User: The target is an L-amino acid ligase C-terminal domain-containing protein from Chloroflexota.

Target sequence: MILRHAIGEEVQSVERDTYAAGVMMIPIPSAGMLKAVKGVEEAEAVPLITGVEITAQLHHLLVPLPEGASYLGFIFARGDTPEAVEEAIRQAHSRLHFEIRREIPVLSMR

Starting minibinder sequence: GPPPPMIIIVDSNGEVTIISPRSIAVIRLDEAPDPREFAREFIELLEKHRRELIVTDEEGREFLIKLENGRLSIEPLR

Modelled complex:
């Protein structure tokens, strides 16, 4: 993976400077069935982004927190400052689009 | 409204910033090992090499940061 390669020789010097790493847990905005995820390549292309991982499964029912137990995925970034990392993560998140078809299972009301 | 995004940022000075739409919390790692080593471990956790991170603020409150089964959580230990 790129992190160890990029840090292998330079780990000592990079880790002495101000350095930040971050993650967003992508929230589920509404209940329903996940039909599509778009914009992943665009999100991955945002400067400072080290990864975009979609963990939600297509055609599975999404349940928002707190009733549910999961997120749509994760966005990882690193950079020189916490502010730069936050900005990068928010930019990447803005590039993602989750198509969710609303569905109300009766069994959840028992 | 929808659940807020939660963003967690760790820097090499040992500060952990936890961001949601309604709040920002900052935790300093008074009892953490070398901040460089801590930042490395956090990056590895974020990239799924390690699943748990314990952070302690200046008041001695401990928090467990976990990544399990695609789920990230922050829990007080006290």
């Amino acid at each position: 993976m790129i992190l160890r390669h990029a840090i292998g020789e330079e780990v000592q010097s990079v880790e002495r400077d101000t350095y930040a790493a971050g993650v967003m847990m992508i929230p589920i905005p509404s209940a329903g069935m996940l039909k599509a995820v778009k914009g992943v390549e665009e999100a991955e292309a945002v400067p400072l982004i080290t990864g975009v991982e979609i963990t939600a499964q297509l055609h599975h029912l999404l349940v928002p927190l707190p009733e549910g137990a999961s997120y749509l995925g994760f966005i990882f970034a690193r950079g020189d400052t916490p502010e730069a990392v936050e900005e990068a993560i928010r930019q990447a998140h803005s590039r993602l689009h989750f198509e969710i078809r609303r569905e109300i299972p009766v069994l959840s009301m028992r | 409204g929808p659940p807020p995004p939660m963003i967690i940022i760790v820097d090499s000075n040992g500060e952990v910033t936890i961001i949601s739409p309604r709040s920002i919390a900052v935790i300093r790692l008074d009892e953490a090992p070398d901040p460089r080593e801590f930042a490395r471990e956090f990056i590895e956790l974020l990239e799924k090499h390690r699943r748990e991170l314990i952070v302690t603020d200046e008041e001695g409150r401990e928090f467990l940061i976990k990544l399990e089964n695609g789920r990230l959580s922050i829990e007080p230990l006290r």

Reply: All structures and binding outcomes here are computed predictions, not measurements.

User: What is the expected affinity change for the binder's I9R substitution?

Reply: A decrease is predicted. I9, on the binder's first strand, rests against the target's G22 and the helix residues P82, V85 and E86. With arginine, the model finds no reliable binding arrangement. Despite the acidic E86, this spot probably suits a compact hydrocarbon better than a long, charged side chain. The starting sequence remains the working design.

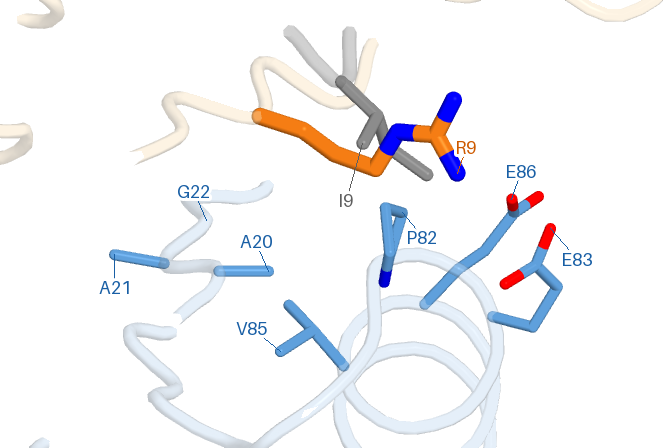
I9R near the target's G22, P82, V85 and E86, with the old side chain gray, the new one orange and target residues blue. Dashes in these pictures mark polar contacts in a single prediction; the text goes by what most predictions agree on, which may be fewer bonds.

User: Can S12E/I19N out-bind the working design?

Reply: No, it is predicted to fall short. The binder's loop residue S12 hydrogen-bonds to the backbone of the target's D17 and Y19, while I19, on the second strand, leans on the target's E86. The candidate has no dependable placement. Glutamate may fit the loop poorly, or asparagine may give up useful packing; the two effects cannot be separated.

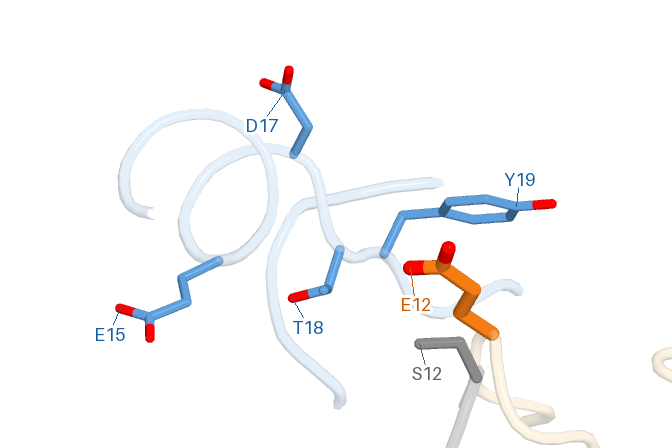
S12E beside the target's E15, D17, T18 and Y19.

User: Is binding diminished with N13R?

Reply: No, predicted binding is about the same. The binder's loop residue N13 only grazes the target's T18. Arginine makes no lasting contact, and the binder shifts position. This side chain seems to contribute little, and the substitution is not kept.

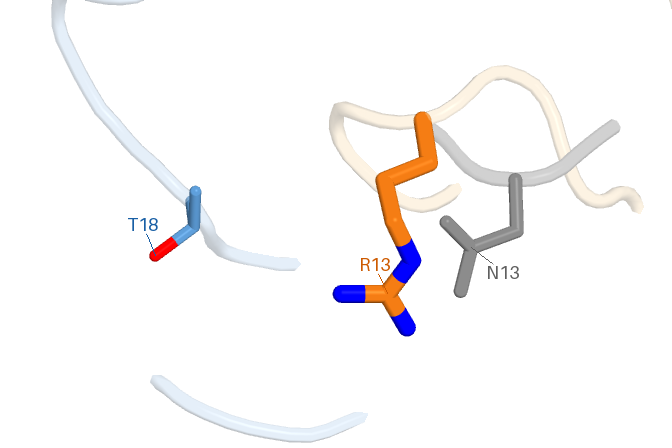
N13R and the target's T18.

User: How does G70Q look for binding?

Reply: Unremarkable, with predicted binding unchanged. G70 lies in a binder loop without a regular partner on the target. Glutamine reaches the target's L65 as the binder repositions, but an extra contact need not bring a gain. G70 stays.

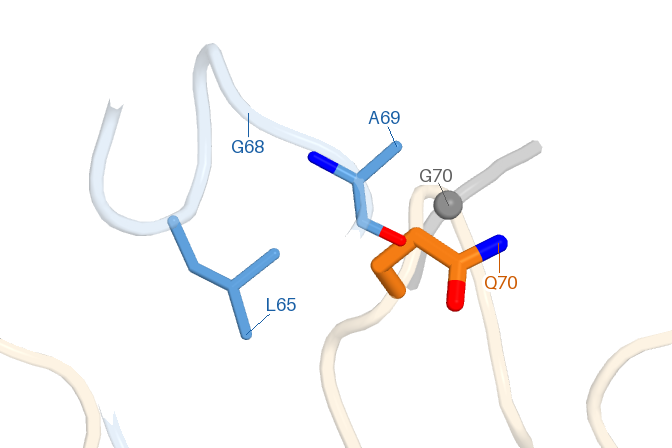
G70Q near the target's L65, G68 and A69, with the old binder overlaid on the new pose.

User: What affinity change is expected for I8T/S12K?

Reply: The model predicts a decrease and cannot place the binder with confidence. The binder's I8 pairs its backbone with the target's V23, strand to strand, and lays its side chain against M25. Threonine makes that surface more polar, while lysine replaces the small serine bonded to the target's loop. Both candidates lacking S12 fare worse, which suggests it matters, though each carries a second substitution.

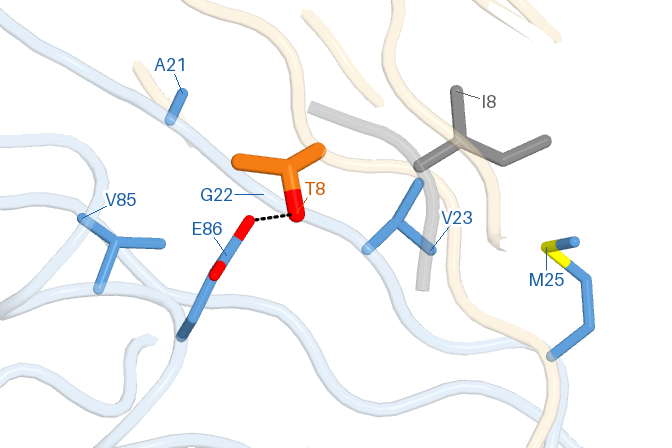
I8T with the target's A21, G22, V23, M25, V85 and E86.

User: Can R36Y/E47L bind better than the working design?

Reply: No, the prediction is a tie. Neither original residue, both on the binder's first helix, holds a steady contact. In a shifted arrangement, Y36 meets the target's R78 and L47 meets F74, while the binder's P35 and I43 reach the target's A20 and V23. The contacts do not explain why this brings no gain, and neither substitution is kept.

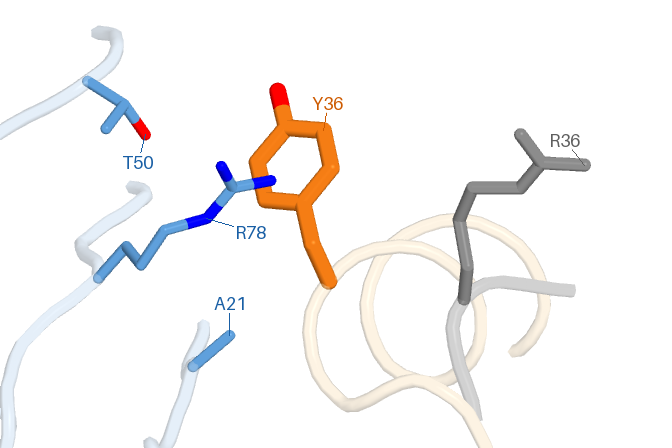
R36Y near the target's A21, T50 and R78, with the old binder overlaid on the new pose.

User: Does A39I diminish binding?

Reply: No, predicted binding is greatly enhanced. A39, on the binder's first helix, has no persistent contact, whereas isoleucine reaches the target's A21, G22, V23 and F76. The binder shifts, bringing its I43 against V23, while its P2 and P5 leave the target's P29 and P27. The larger, branched side chain probably fills a hydrophobic gap and anchors the helix on the target's sheet. A39I enters the working design.

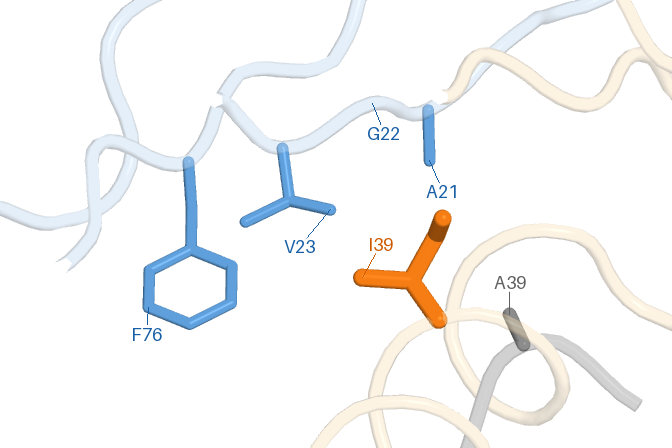
A39I with the target's A21, G22, V23 and F76, the old binder overlaid on the new pose.

User: What is the outlook for D11I/E31M?

Reply: Very poor: predicted binding deteriorates sharply, with no credible docking. D11, on the binder's first strand, sits against the target's A20 and P82, while the loop residue E31 has no steady partner. D11I is the likelier cause, perhaps because aspartate helps shape the turn carrying S12, but it is not tried alone.

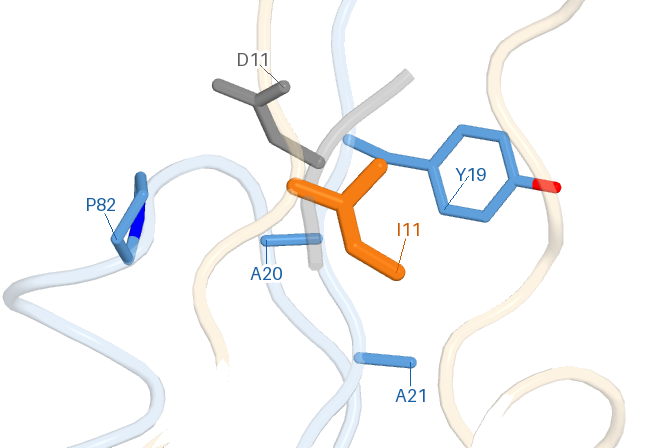
D11I near the target's Y19, A20, A21 and P82, with the candidate overlaid on the earlier design's pose.

User: What is the expected affinity change for E37P?

Reply: A large predicted decrease, and the binder's placement becomes uncertain. E37 makes no regular contact with the target, so lost contacts do not explain it. Proline restricts the backbone and lacks an amide hydrogen, so it may distort the binder helix that presents I39.

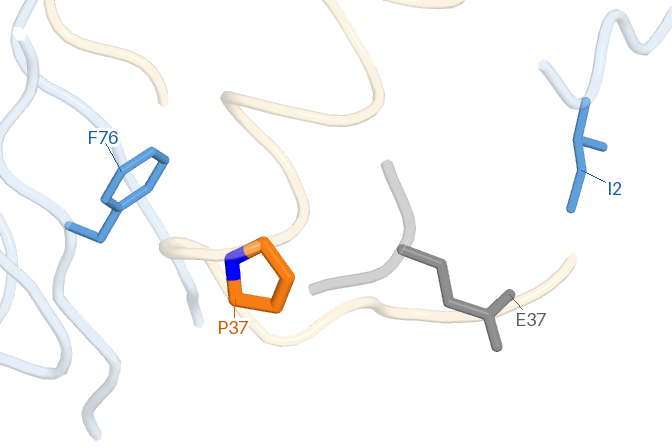
E37P with the target's I2 and F76, the candidate overlaid on the earlier design's pose.

User: Can M6T/E47K out-bind the working design?

Reply: Yes, it is predicted to. On the binder's first strand, T6 gives up methionine's packing against the target's M24 but retains the backbone hydrogen bond to M25. On the helix, E47 lies near the target's E53, a like charge, and lysine turns that pairing into a salt bridge. Charge matching is a plausible explanation, though neither substitution is isolated. Both are carried forward.

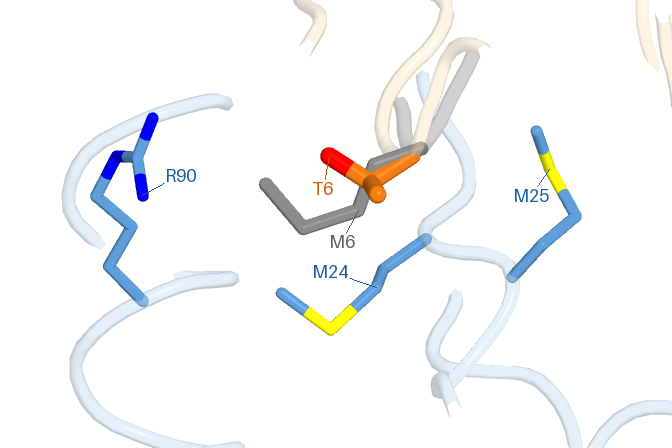
M6T beside the target's M24, M25 and R90.

User: Is binding diminished with I39L/K47E?

Reply: Yes, the model has it diminished. L39 still touches the target's A21, G22 and V23 but misses F76, and E47 forfeits the bridge to E53. The binder's P35 also loses the target's A20 and A21, and its I43 loses F74. Leucine's different branching, the charge reversal or both may loosen the helix. I39 and K47 stay.

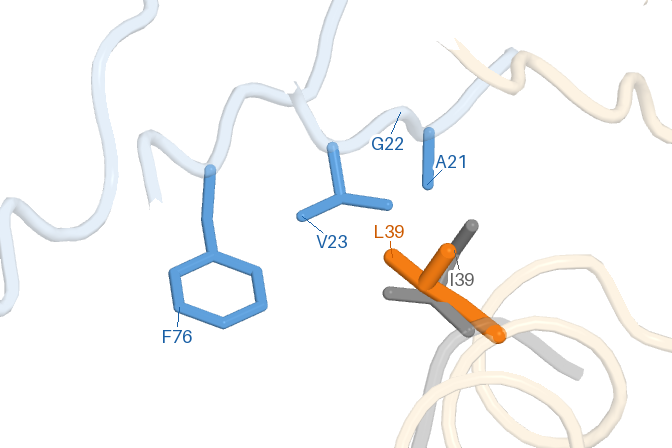
I39L with the target's A21, G22, V23 and F76.

User: How does I8V/L53I look?

Reply: Neutral, with no real change in predicted binding. The binder's V8 keeps the backbone bond to the target's V23 but no longer reaches M25, suggesting that this side-chain contact is dispensable. Binder position 53, on the fourth strand, stays out of steady contact with either residue. Neither substitution is adopted.

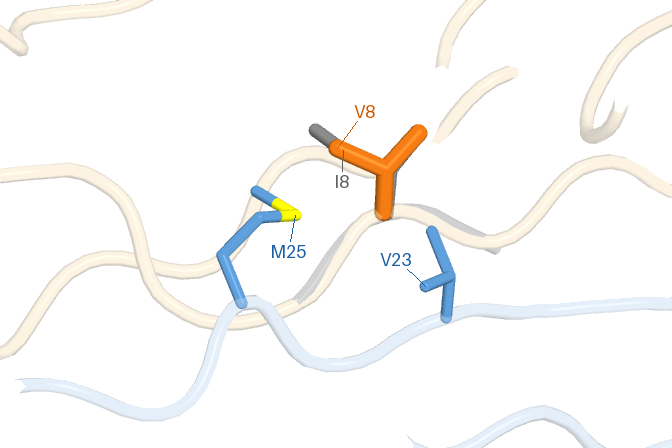
I8V beside the target's V23 and M25.

User: What should happen to affinity with V10D/I39Q?

Reply: It is predicted to fall steeply, and no trustworthy complex forms. The binder's V10 pairs its backbone with the target's A21, and aspartate is charged and poorly suited to strands. Glutamine puts a polar amide where I39 covers the target's V23 and F76. Either substitution could account for the loss.

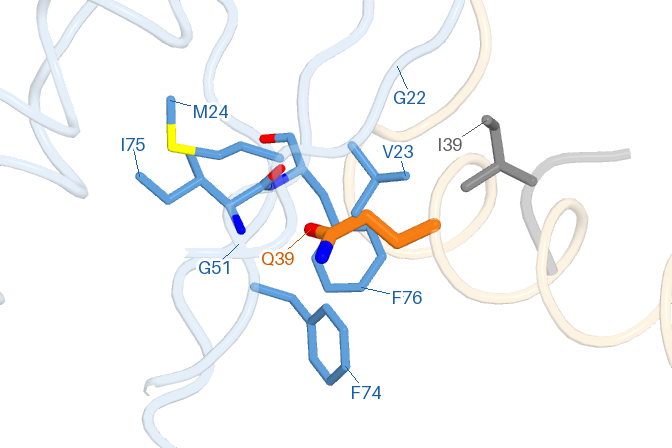
I39Q near the target's G22, V23, F74 and F76, with the candidate overlaid on the earlier design's pose.

User: Can D34N/F42V outdo the working design?

Reply: No, its predicted binding is weaker. The binder's loop residue D34 has no consistent contact in this comparison, and asparagine only brushes the target's E15. On the helix, F42 lies against the target's M25, which valine fails to reach. Losing that aromatic bulk may be costly, but so may losing an aspartate that could stabilize the start of the helix.

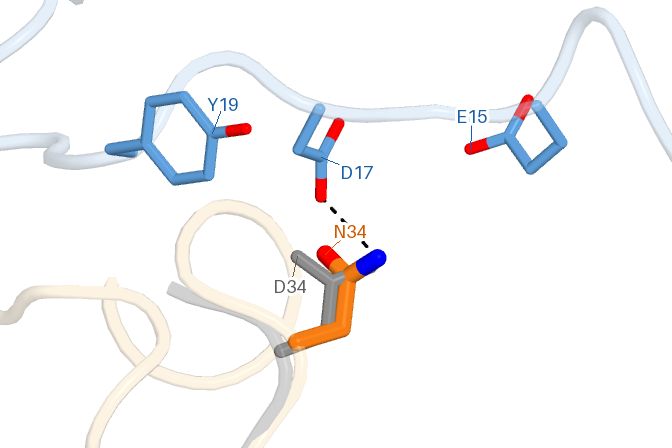
D34N near the target's E15, D17 and Y19.

User: Does I24R/R36E weaken binding?

Reply: No, binding is predicted to improve. I24, on the binder's third strand, has no stable contact, while arginine forms a salt bridge with the target's E86. On the helix, R36 sits against the target's R78, positive beside positive; glutamate bridges to R78 and also touches A21. The binder's S12 loses its packing on the target's Y19. The two new charge pairs plausibly outweigh that, though their shares are unknown. Both substitutions join the working design.

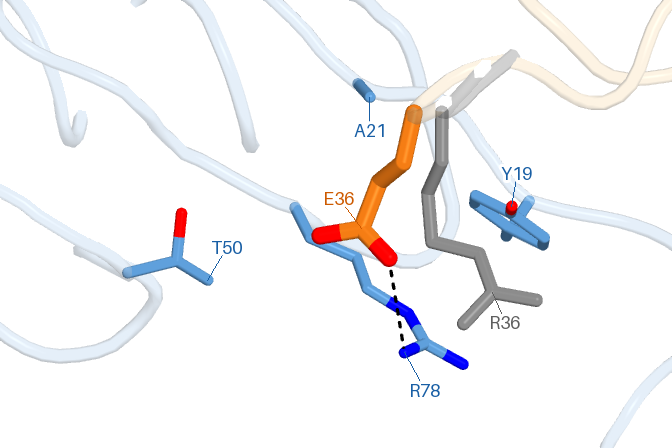
R36E with the target's Y19, A21, T50 and R78.

User: How does I8V/A25L look for binding?

Reply: Unremarkable, as predicted binding holds level. The binder's V8 again retains its backbone bond to the target's V23 and loses M25, while the binder's F42 gains contact with V23. Position 25, on the third strand, engages the target with neither alanine nor leucine. The working design is unchanged.

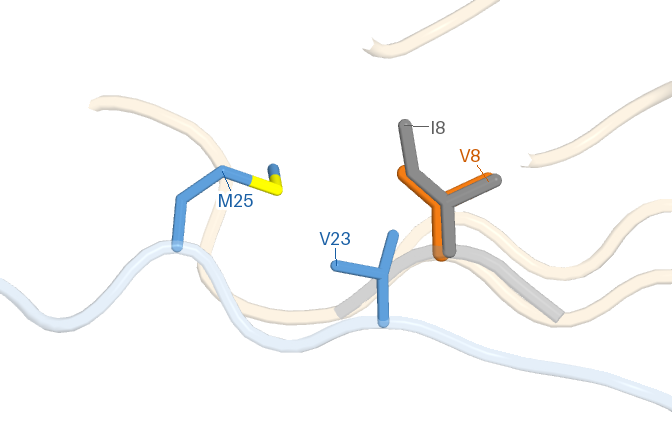
I8V with the target's V23 and M25.

User: What is the expected affinity change for I8V/I43V?

Reply: None to speak of in the prediction. V8 behaves as before, and V43, on the binder's helix, keeps isoleucine's contacts with the target's V23, F74 and F76. The binder's F42 gains V23, and its L46 trades the target's F74 for M25. Neighboring side chains appear to accommodate the smaller residues. Neither substitution is kept.

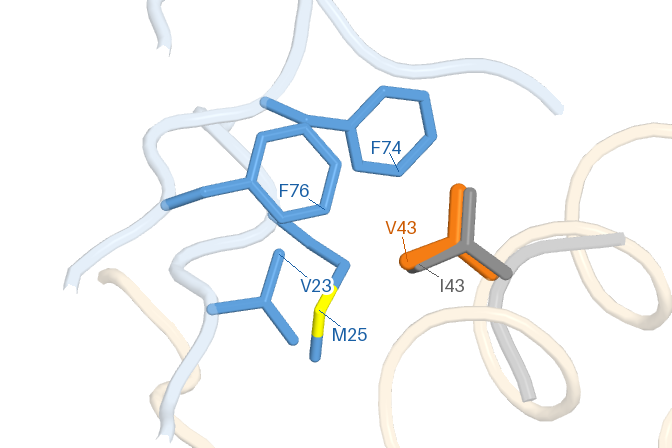
I43V with the target's V23, M25, F74 and F76.

User: Which design is best overall, and what does this target want from a binder?

Reply: The best carries M6T/I24R/R36E/A39I/E47K. It is predicted to bind far better than the start, with a confidently modelled interface.

Final sequence: GPPPPTIIIVDSNGEVTIISPRSRAVIRLDEAPDPEEFIREFIELLKKHRRELIVTDEEGREFLIKLENGRLSIEPLR

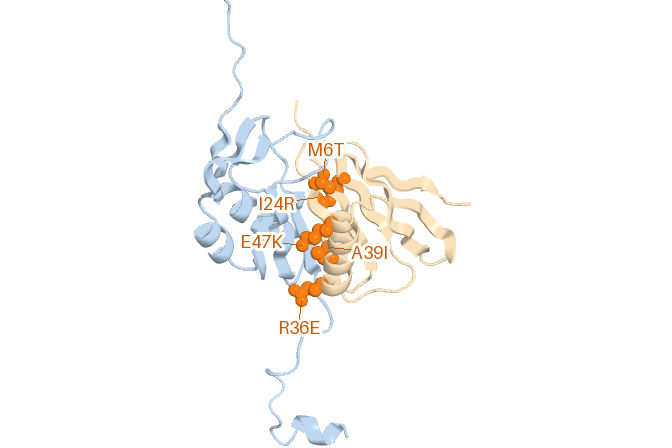
The whole final complex, with the target pale blue, the binder pale orange and side chains that differ from the start as orange spheres.

The predictions favor a binder strand whose positions 6, 8 and 10 pair through the backbone with the target's M25, V23 and A21. Hydrophobic I7 and I9 meet the target's helix, and D11 and a small, hydrogen-bonding S12 continue the interface toward its loop.

They also favor a hydrophobic helix face over the target's sheet. Isoleucine at binder position 39, reaching V23 and F76, has the clearest support, with F42, I43 and L46 alongside. Valine is tolerated at 8 and 43. Around this core, the preferred designs offer complementary charges: binder R24 to target E86, E36 to R78, and K47 to E53, although each arrives with another substitution.

The predictions argue against arginine at binder position 9 and proline at 37. Less certainly, since the evidence comes from paired substitutions, they discourage polar residues at 8, 10 and 39, replacing D11 or S12, and shrinking F42.